Engineer: The target is a heterokaryon incompatibility domain-containing protein from sordariomyceta.

Target sequence: MWLLDTQTLKLQEIVDPSTVNYAILSHTWEHDEVSFQDISDLDSARKKAGFAKISKTCELSRQRSIPYAWVDTCCIDKSSSAELSEAINSMFQWYKLSVVCFVYLSDFTFDKALNSSRWFTRG

Starting minibinder: QSKRVEFINGGGEMPIDPELLFPILAGIFLKQQYERYKDKGEDEELLKQLEKQLKEVKEEIEKLLEEKEKQ

Folding the sequences together gives this model.
């Protein structure tokens, strides 16, 4: 599992996520997201529209003394089928092990997320 | 009252139990991956894996909702 250091915004590989404190970002994907490859060069990453979500997540994490953050767009190396498969299988566990979940949804996506969350309920 | 979930852009705070909200958020992530890959015509094993995980999330949500009705 790759995690962002909330102070440096550098990736660090963490073998056992239960041994560290991290925040997790839940967000809708838009154009111009910061990828795993993009985050290695912060000057390039800052030019991406999706950087604001990452920067804010890390800022809020630092305010809570949380050393790591997970963001799916930049913490998963999608060029690796094995890493993507691991994330898909572990996603629920990684939410449960996190110390806080930040939610970044547009107003339209927020309403859509509420409707999606009700797709398992009657009425 | 643990504040394990916070909205950081619009929407305000949601009065949802974090235990119920986490499976819903995981489901949103998995559905985004599924929608992304379902039309690419490749990685059938990935799509099967996504369908399996979405089913498990649905079952967890149904279980938690059933428990809340009893309270």
């Amino acid at each position: 599992m790759w995690l962002l250091d909330t102070q440096t915004l550098k990736l660090q590989e963490i073998v056992d996520p239960s041994t560290v404190n991290y925040a997790i970002l839940s967000h809708t994907w838009e154009h111009d997201e910061v990828s795993f490859q993009d985050i290695s060069d912060l000057d390039s990453a800052r030019k991406k529209a999706g950087f604001a979500k990452i920067s804010k997540t890390c800022e809020l994490s630092r305010q809570r003394s949380i050393p790591y953050a997970w963001v799916d767009t930049c913490c998963i190396d999608k060029s690796s089928s094995a890493e993507l498969s691991e994330a898909i299988n572990s996603m629920f566990q990684w939410y449960k092990l996190s110390v806080v979940c930040f939610v970044y949804l547009s107003d339209f996506t927020f309403d859509k997320a509420l409707n999606s969350s009700r797709w398992f309920t009657r009425g | 009252q643990s504040k394990r979930v916070e909205f950081i852009n619009g929407g305000g705070e949601m009065p949802i139990d974090p235990e119920l909200l986490f499976p819903i958020l995981a489901g949103i992530f998995l559905k985004q991956q599924y929608e992304r890959y379902k039309d690419k015509g490749e990685d059938e094993e990935l799509l099967k894996q996504l369908e399996k995980q979405l089913k498990e999330v649905k079952e967890e949500i149904e279980k938690l909702l059933e428990e809340k009705e009893k309270q």

Analyst: Every structure and outcome here is computed, and none is confirmed by experiment.

Engineer: What is the predicted binding consequence of the binder substitutions p.Phe29Met and p.Lys58Glu?

Analyst: Improvement, so the pair becomes the current lead. In the first helix, Met29 trades phenylalanine's packing on target Asp72, Ile76 and Met91 for Ser26 and His27. In the second, Lys58 only rests on target Phe120, whereas Glu58 lies along Ser117 to Thr121 and forms hydrogen bonds there. Either change could explain the gain.

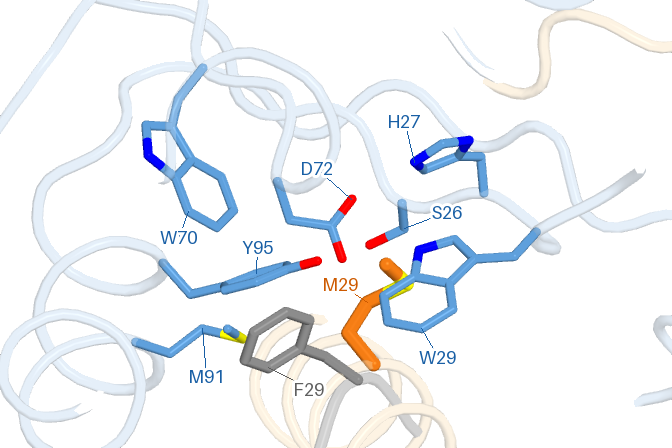
p.Phe29Met near target Ser26, His27 and Asp72, with the old side chain gray, the new one orange and target residues blue. In every panel, a dashed line is a polar contact in that particular model; only those that persist from model to model count as bonds in the text.

Engineer: Do p.Ile16Lys, p.Gln33Met and p.Gln49Leu do anything to predicted binding?

Analyst: Yes, they strengthen it, and all are carried forward. Met33 gives up a hydrogen bond to target Asp72, keeps Trp29 and adds Ile88. Leu49 replaces a hydrogen bond to target Ser85 with packing on Ser85, Ile88 and Asn89. Nonpolar cover around Ile88 plausibly outweighs those bonds and the loop's contact with target Phe110, which Lys16 loses.

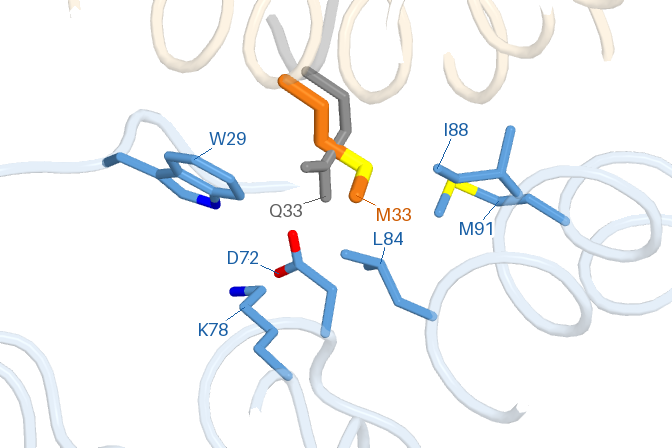
p.Gln33Met beside target Trp29, Asp72 and Ile88.

Engineer: Say we engineer in p.Asn9Asp and p.Leu30Gly. Is the prediction a gain, a loss or no real change?

Analyst: A large loss. Asp9, in a loop, stays on target Tyr104 but loses a hydrogen bond to Leu105's backbone. Leu30 packs against target Ile88 and Met91, while glycine hardly reaches Met91. Glycine probably leaves a gap and loosens the helix, though this trial cannot apportion the blame.

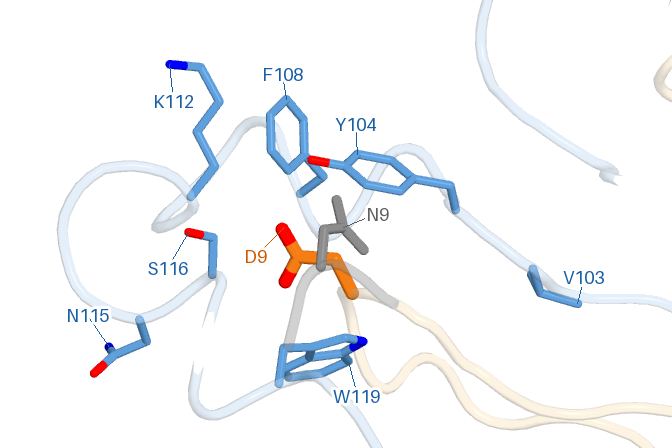
p.Asn9Asp near target Val103 and Tyr104.

Engineer: What is the forecast for p.Ala26Tyr, p.Gly27Phe and p.Gln32Ile?

Analyst: Decline. Ala26 sits against target Phe92 and Tyr95; tyrosine leaves Tyr95 for Met91 and Ile88's backbone. Phe27 adds packing on target Ala113, Ser117 and Trp119, but Ile32 cannot make glutamine's hydrogen bonds to the backbone of target His27 and Trp29. The extra bulk seems not to repay those losses.

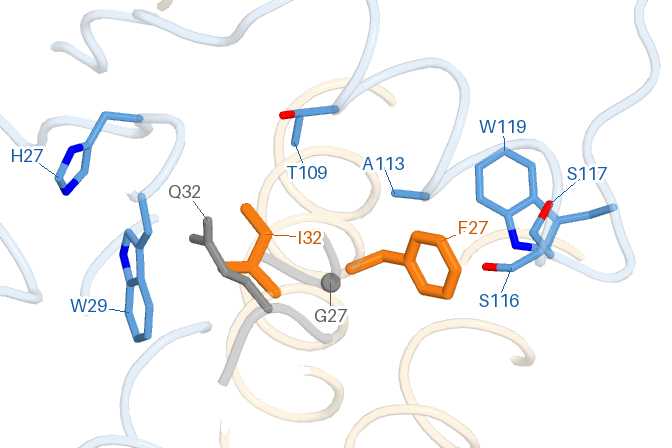
p.Gln32Ile and p.Gly27Phe with target His27, Trp29, Ala113 and Trp119.

Engineer: Are p.Phe7Tyr, p.Ala26Arg and p.Leu65Phe expected to affect binding?

Analyst: Yes, they weaken it. Tyr7, on the binder's strand, keeps target Val103 but loses Phe108. Arg26 keeps target Phe92 but loses Tyr95, while Phe65 adds target Phe110 to Leu114. A long, charged side chain may fit poorly in alanine's aromatic surroundings.

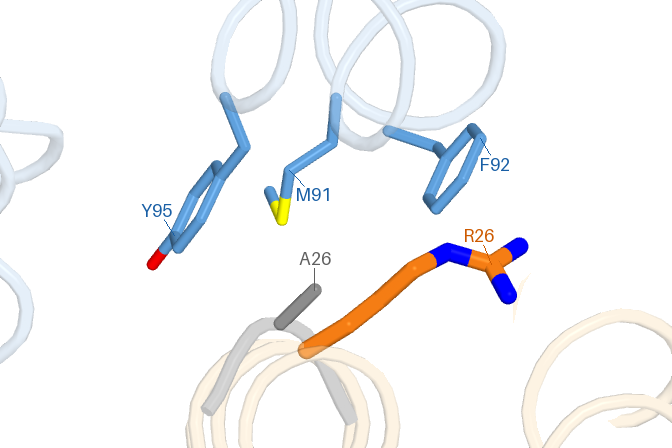
p.Ala26Arg beside target Met91, Phe92 and Tyr95.

Engineer: Suppose we introduce p.Ile8Val and p.Glu51Lys. Predicted gain, loss or neither?

Analyst: No real change, so the current lead stays. Just past the strand, Val8 loses target Lys56 but preserves packing on Leu60, Phe102, Val103 and Tyr104, plus the backbone hydrogen bond to Val103. Binder position 51 only grazes target Thr121 with either charge, so little is disturbed.

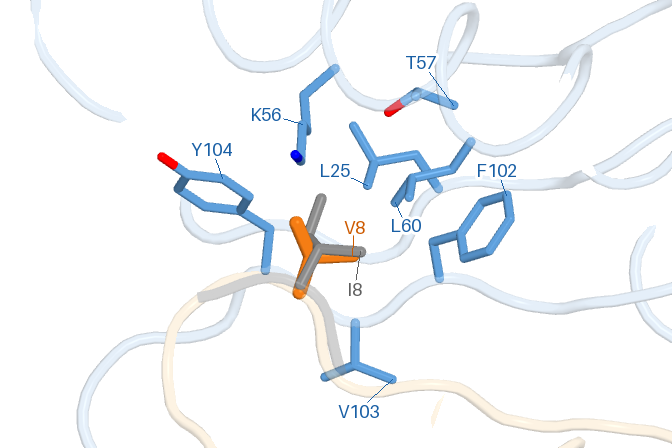
p.Ile8Val among target Lys56, Leu60, Phe102 and Tyr104.

Engineer: Give me a verdict on the modelled effect of p.Ile8Leu and p.Leu25Val.

Analyst: Decline. Leu8 keeps the same contacts that valine does there. Leu25, however, reaches from the first helix to target Ser26, Tyr95, Cys101, Val103 and Phe108, and the shorter Val25 retains only Val103. That lost reach is the likelier cause.

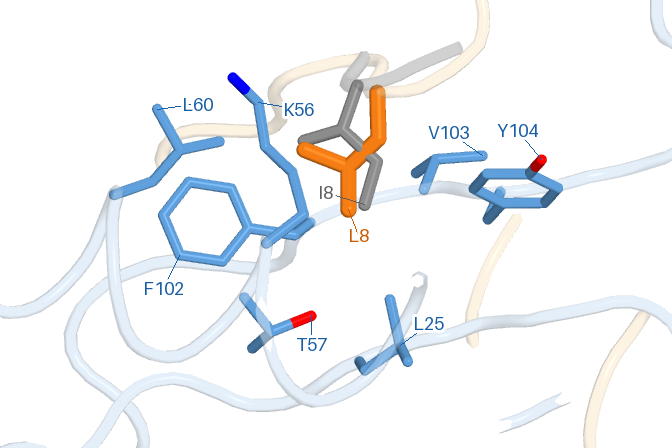
p.Ile8Leu among target Leu60, Phe102, Val103 and Tyr104.

Engineer: Does combining p.Gly27Ile, p.Leu49His and p.Glu62Lys alter predicted binding?

Analyst: Yes, it weakens it. Ile27 merely brushes target Leu114. His49 hydrogen-bonds to target Ser85 and Asn89 and still meets Ile88, but makes that site more polar. In the second helix, Lys62 loses glutamate's salt bridge with target Arg118, a plausible cost of reversing the charge.

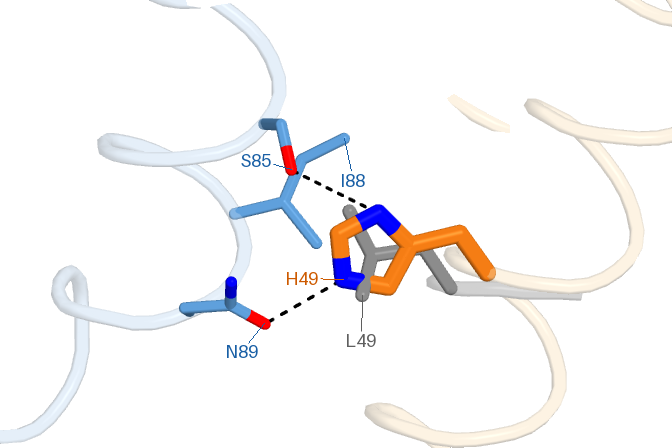
p.Leu49His beside target Ser85, Ile88 and Asn89.

Engineer: Say we build in p.Glu6Tyr and p.Leu49Phe. Is a gain, a loss or no change expected?

Analyst: A loss. Tyr6 maintains the strand's backbone pairing with target Cys101 and Val103, but only packs against Arg64, where glutamate forms a salt bridge. Phe49 touches the same target residues as leucine. The missing charge pair is the clearer suspect.

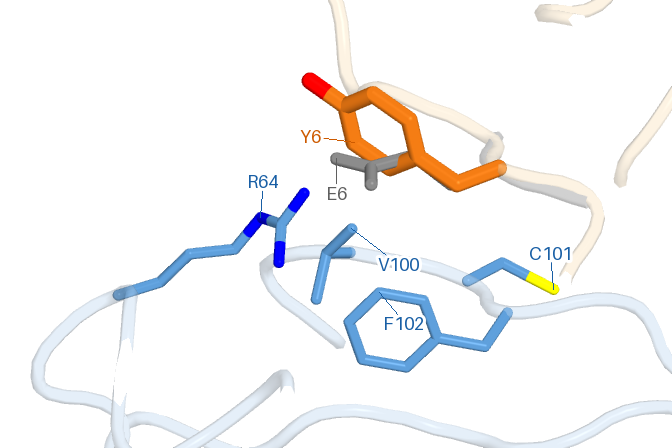
p.Glu6Tyr near target Arg64, Val100 and Phe102.

Engineer: What is predicted for p.Leu20Glu, p.Gln32Ile and p.Glu62Gln?

Analyst: Decline. Glu20 abandons leucine's packing on target Phe110. Ile32 still lies against target Thr28 and Trp29, but again lacks the hydrogen bonds to the target backbone. Uncharged Gln62 loses target Arg118. Each substitution removes an interaction, so all may contribute.

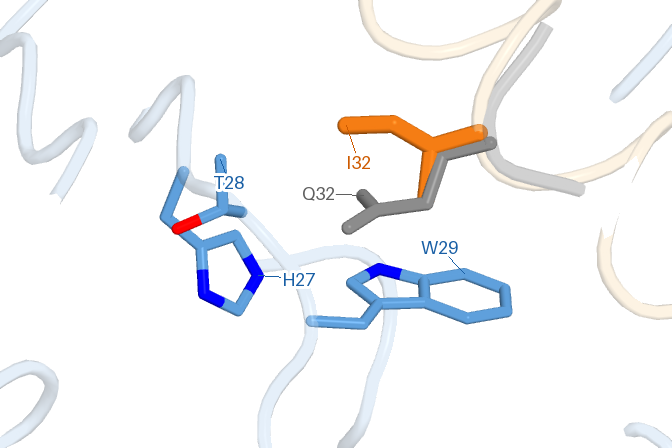
p.Gln32Ile beside target His27, Thr28 and Trp29.

Engineer: Do p.Lys3Glu, p.Ile8Gln and p.Val57Ile shift the binding prediction at all?

Analyst: Not really, they're neutral. Glu3 leaves target Lys96, and Ile57 packs on target Phe92 as valine does. Gln8 gives up isoleucine's packing and backbone hydrogen bond, only skimming target Val103 to Leu105. The contacts don't explain why that costs so little.

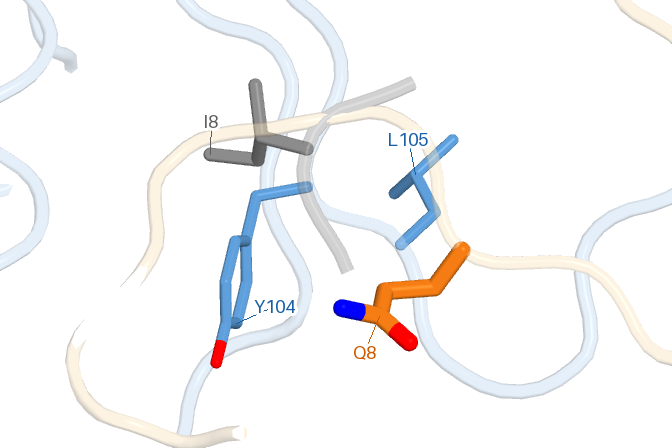
p.Ile8Gln near target Tyr104 and Leu105, with the old binder laid onto the new pose.

Engineer: Suppose we make p.Ile24Trp and p.Ala26Lys. Computed gain, loss or neither?

Analyst: A large loss. Trp24 adds target Phe110 to Ala113 and Leu114, but binder Leu20 and Leu21 lose Phe110. Lys26 loses target Tyr95, as tyrosine and arginine do there. Crowding of the first helix is a reasonable inference, although neither substitution is tested alone.

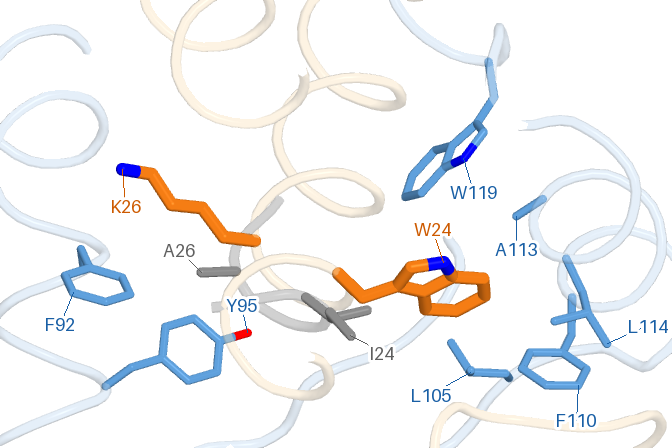
p.Ile24Trp and p.Ala26Lys with target Phe92, Tyr95, Phe110 and Leu114.

Engineer: Which word sums up the prediction for p.Lys3Glu, p.Leu25Glu and p.Leu30Ala?

Analyst: Decline, and a large one. Glu3 loosens contact with target Lys96, but it also occurs in a neutral trial. Glu25 hydrogen-bonds to target Ser26, yet puts a charge against Tyr95, Cys101 and Val103. Ala30 loses target Ile88 and scarcely meets Met91. Burying a carboxylate and removing nonpolar bulk are both likely costs.

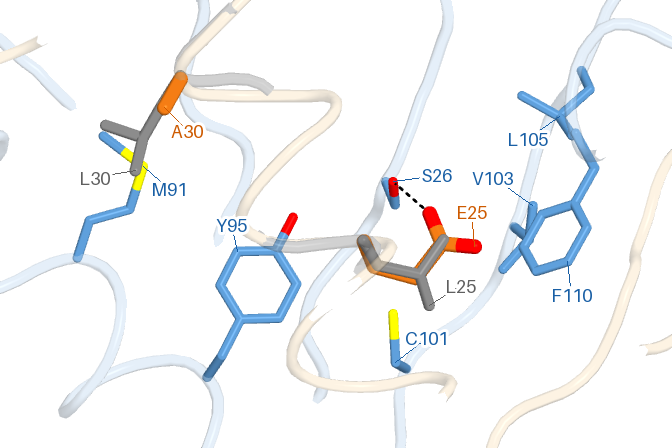
p.Leu25Glu and p.Leu30Ala with target Ser26, Met91, Tyr95 and Val103.

Engineer: Do p.Met29Gln, p.Leu46Ile and p.Glu56Ile make any difference to modelled binding?

Analyst: Yes, they strengthen it, and this becomes the current lead. Gln29 keeps methionine's packing on target Ser26 and His27, and adds hydrogen bonds to Ser26, Asp72 and His27's backbone. Ile46 covers target Leu84 and Ile88 as leucine does, and binder position 56 has no lasting contact either way. An amide satisfying a polar pocket is the likeliest explanation.

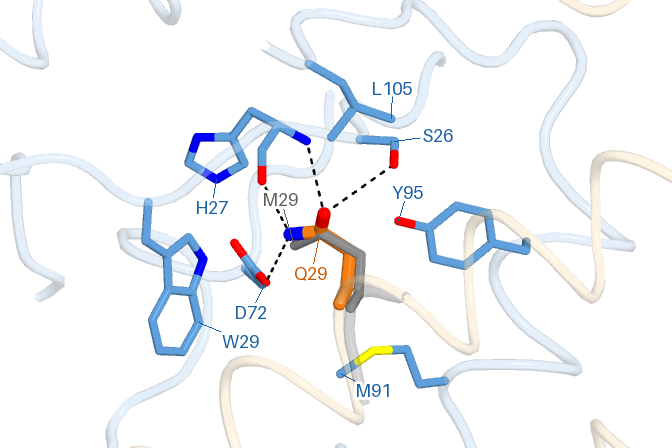
p.Met29Gln among target Ser26, His27 and Asp72.

Engineer: Say we add p.Ile8Ala, p.Ile28Tyr and p.Glu58Gly. Predicted gain, loss or no real change?

Analyst: No real change. Ala8 retains only target Tyr104 and the backbone bond to Val103. Tyr28 keeps target Leu105, trades Phe108 for Ala113 and hydrogen-bonds to Thr28. Gly58 loses packing on target Arg118 and a hydrogen bond to Thr121. Gains may offset losses, or these side chains may matter little.

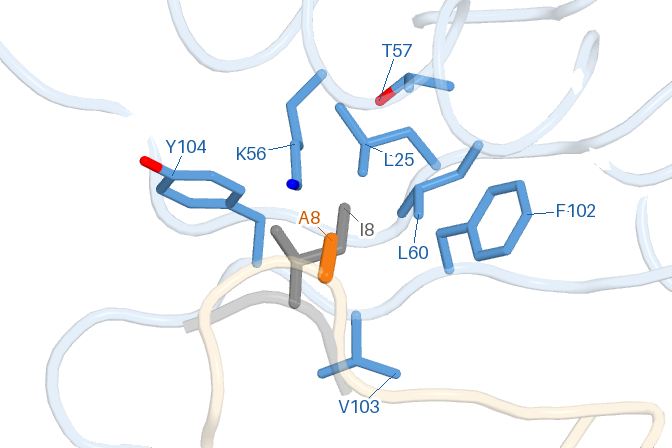
p.Ile8Ala near target Leu60, Phe102, Val103 and Tyr104.

Engineer: What binding consequence is expected from p.Leu21Glu and p.Lys31Arg?

Analyst: None. Glu21 loses target Phe108 but stays on Phe110, which binder Phe7 and Leu25 now also touch, perhaps compensating. Arg31 keeps lysine's charge and moves its hydrogen bond from the backbone of target Phe120 to that of Trp119.

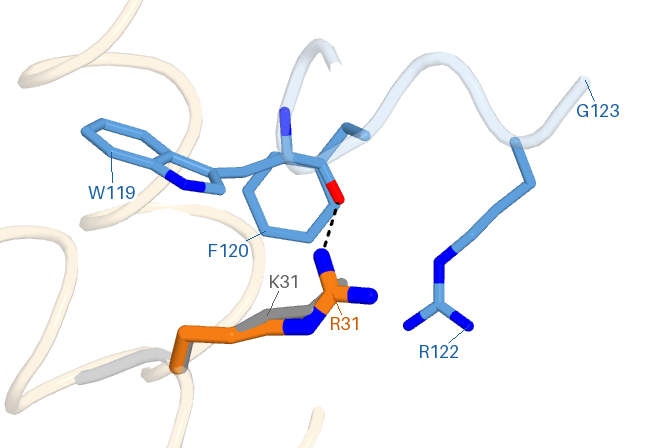
p.Lys31Arg beside target Trp119 and Phe120.

Engineer: Does the prediction move with p.Ile24Val and p.Leu50Tyr?

Analyst: Not really, it's neutral, and the current lead stands. Val24 holds target Ala113 while losing Phe110 and Leu114, and Tyr50 rests on target Ile88 as leucine does. Binder position 24 seems to tolerate trimming, at least in this pairing.

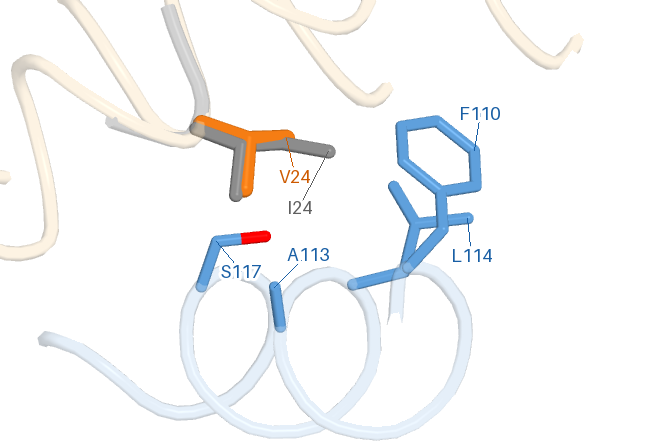
p.Ile24Val near target Phe110, Ala113 and Leu114.

Engineer: Suppose we engineer in p.Arg4Thr and p.Phe22Thr. Is the forecast a gain, a loss or neither?

Analyst: A gain, and both are kept. Thr4 loses arginine's hydrogen bonds to the backbone of target Lys96 and Ser98, but extends strand pairing from Cys101 to Val99. Thr22 keeps target Tyr95 and exchanges Cys101 for Lys96. Binder Lys3 now hydrogen-bonds to target Tyr95's backbone and Ser98. Threonine suits strands, and the smaller side chains may let this edge settle closer.

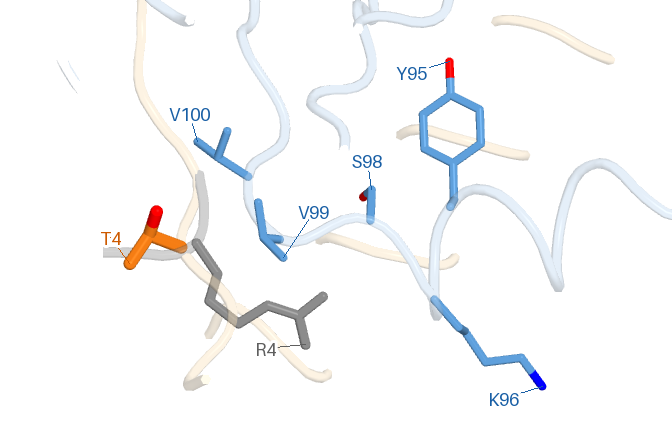
p.Arg4Thr near target Lys96, Ser98 and Val99.

Engineer: Which design is best overall?

Analyst: That one, with a confidently modelled interface and a far better prediction than the start. It carries p.Arg4Thr, p.Ile16Lys, p.Phe22Thr, p.Phe29Gln, p.Gln33Met, p.Leu46Ile, p.Gln49Leu, p.Glu56Ile and p.Lys58Glu.

Final sequence: QSKTVEFINGGGEMPKDPELLTPILAGIQLKQMYERYKDKGEDEEILKLLEKQLKIVEEEIEKLLEEKEKQ

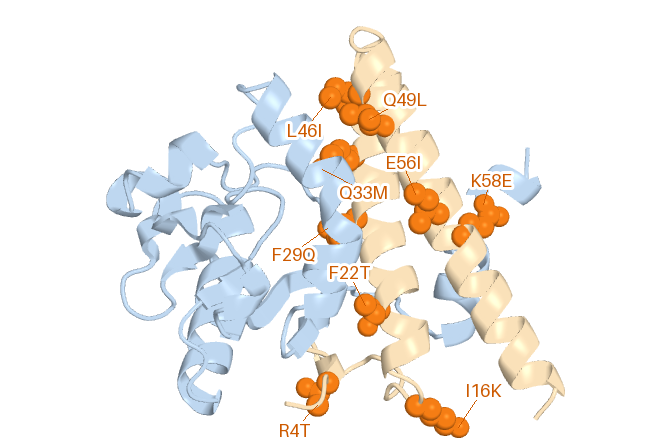
The final complex, with the target pale blue, the binder pale orange and side chains that differ from the start as orange spheres.

Engineer: What does this target want from a binder?

Analyst: The predictions favor a strand paired with target Val99 to Val103, with threonine at binder position 4 and Glu6 facing target Arg64. On the first helix, they favor leucines at 25 and 30 against target Val103 and Met91, and a small Ala26 against Phe92 and Tyr95. Binder Gln29 and Gln32 supply hydrogen bonds around target Ser26 to Trp29 and Asp72. Nonpolar residues at binder positions 33, 46, 49 and 50 suit the surface around target Leu84 to Ile88, and glutamate at 62 appears to suit target Arg118. Binder position 8 looks permissive.

Because the substitutions come in groups, individual roles remain inferences. Still, the predictions argue against enlarging binder position 26, shrinking 25 or 30, charging 25, putting isoleucine at 32, or removing the negative charge at 6 or 62.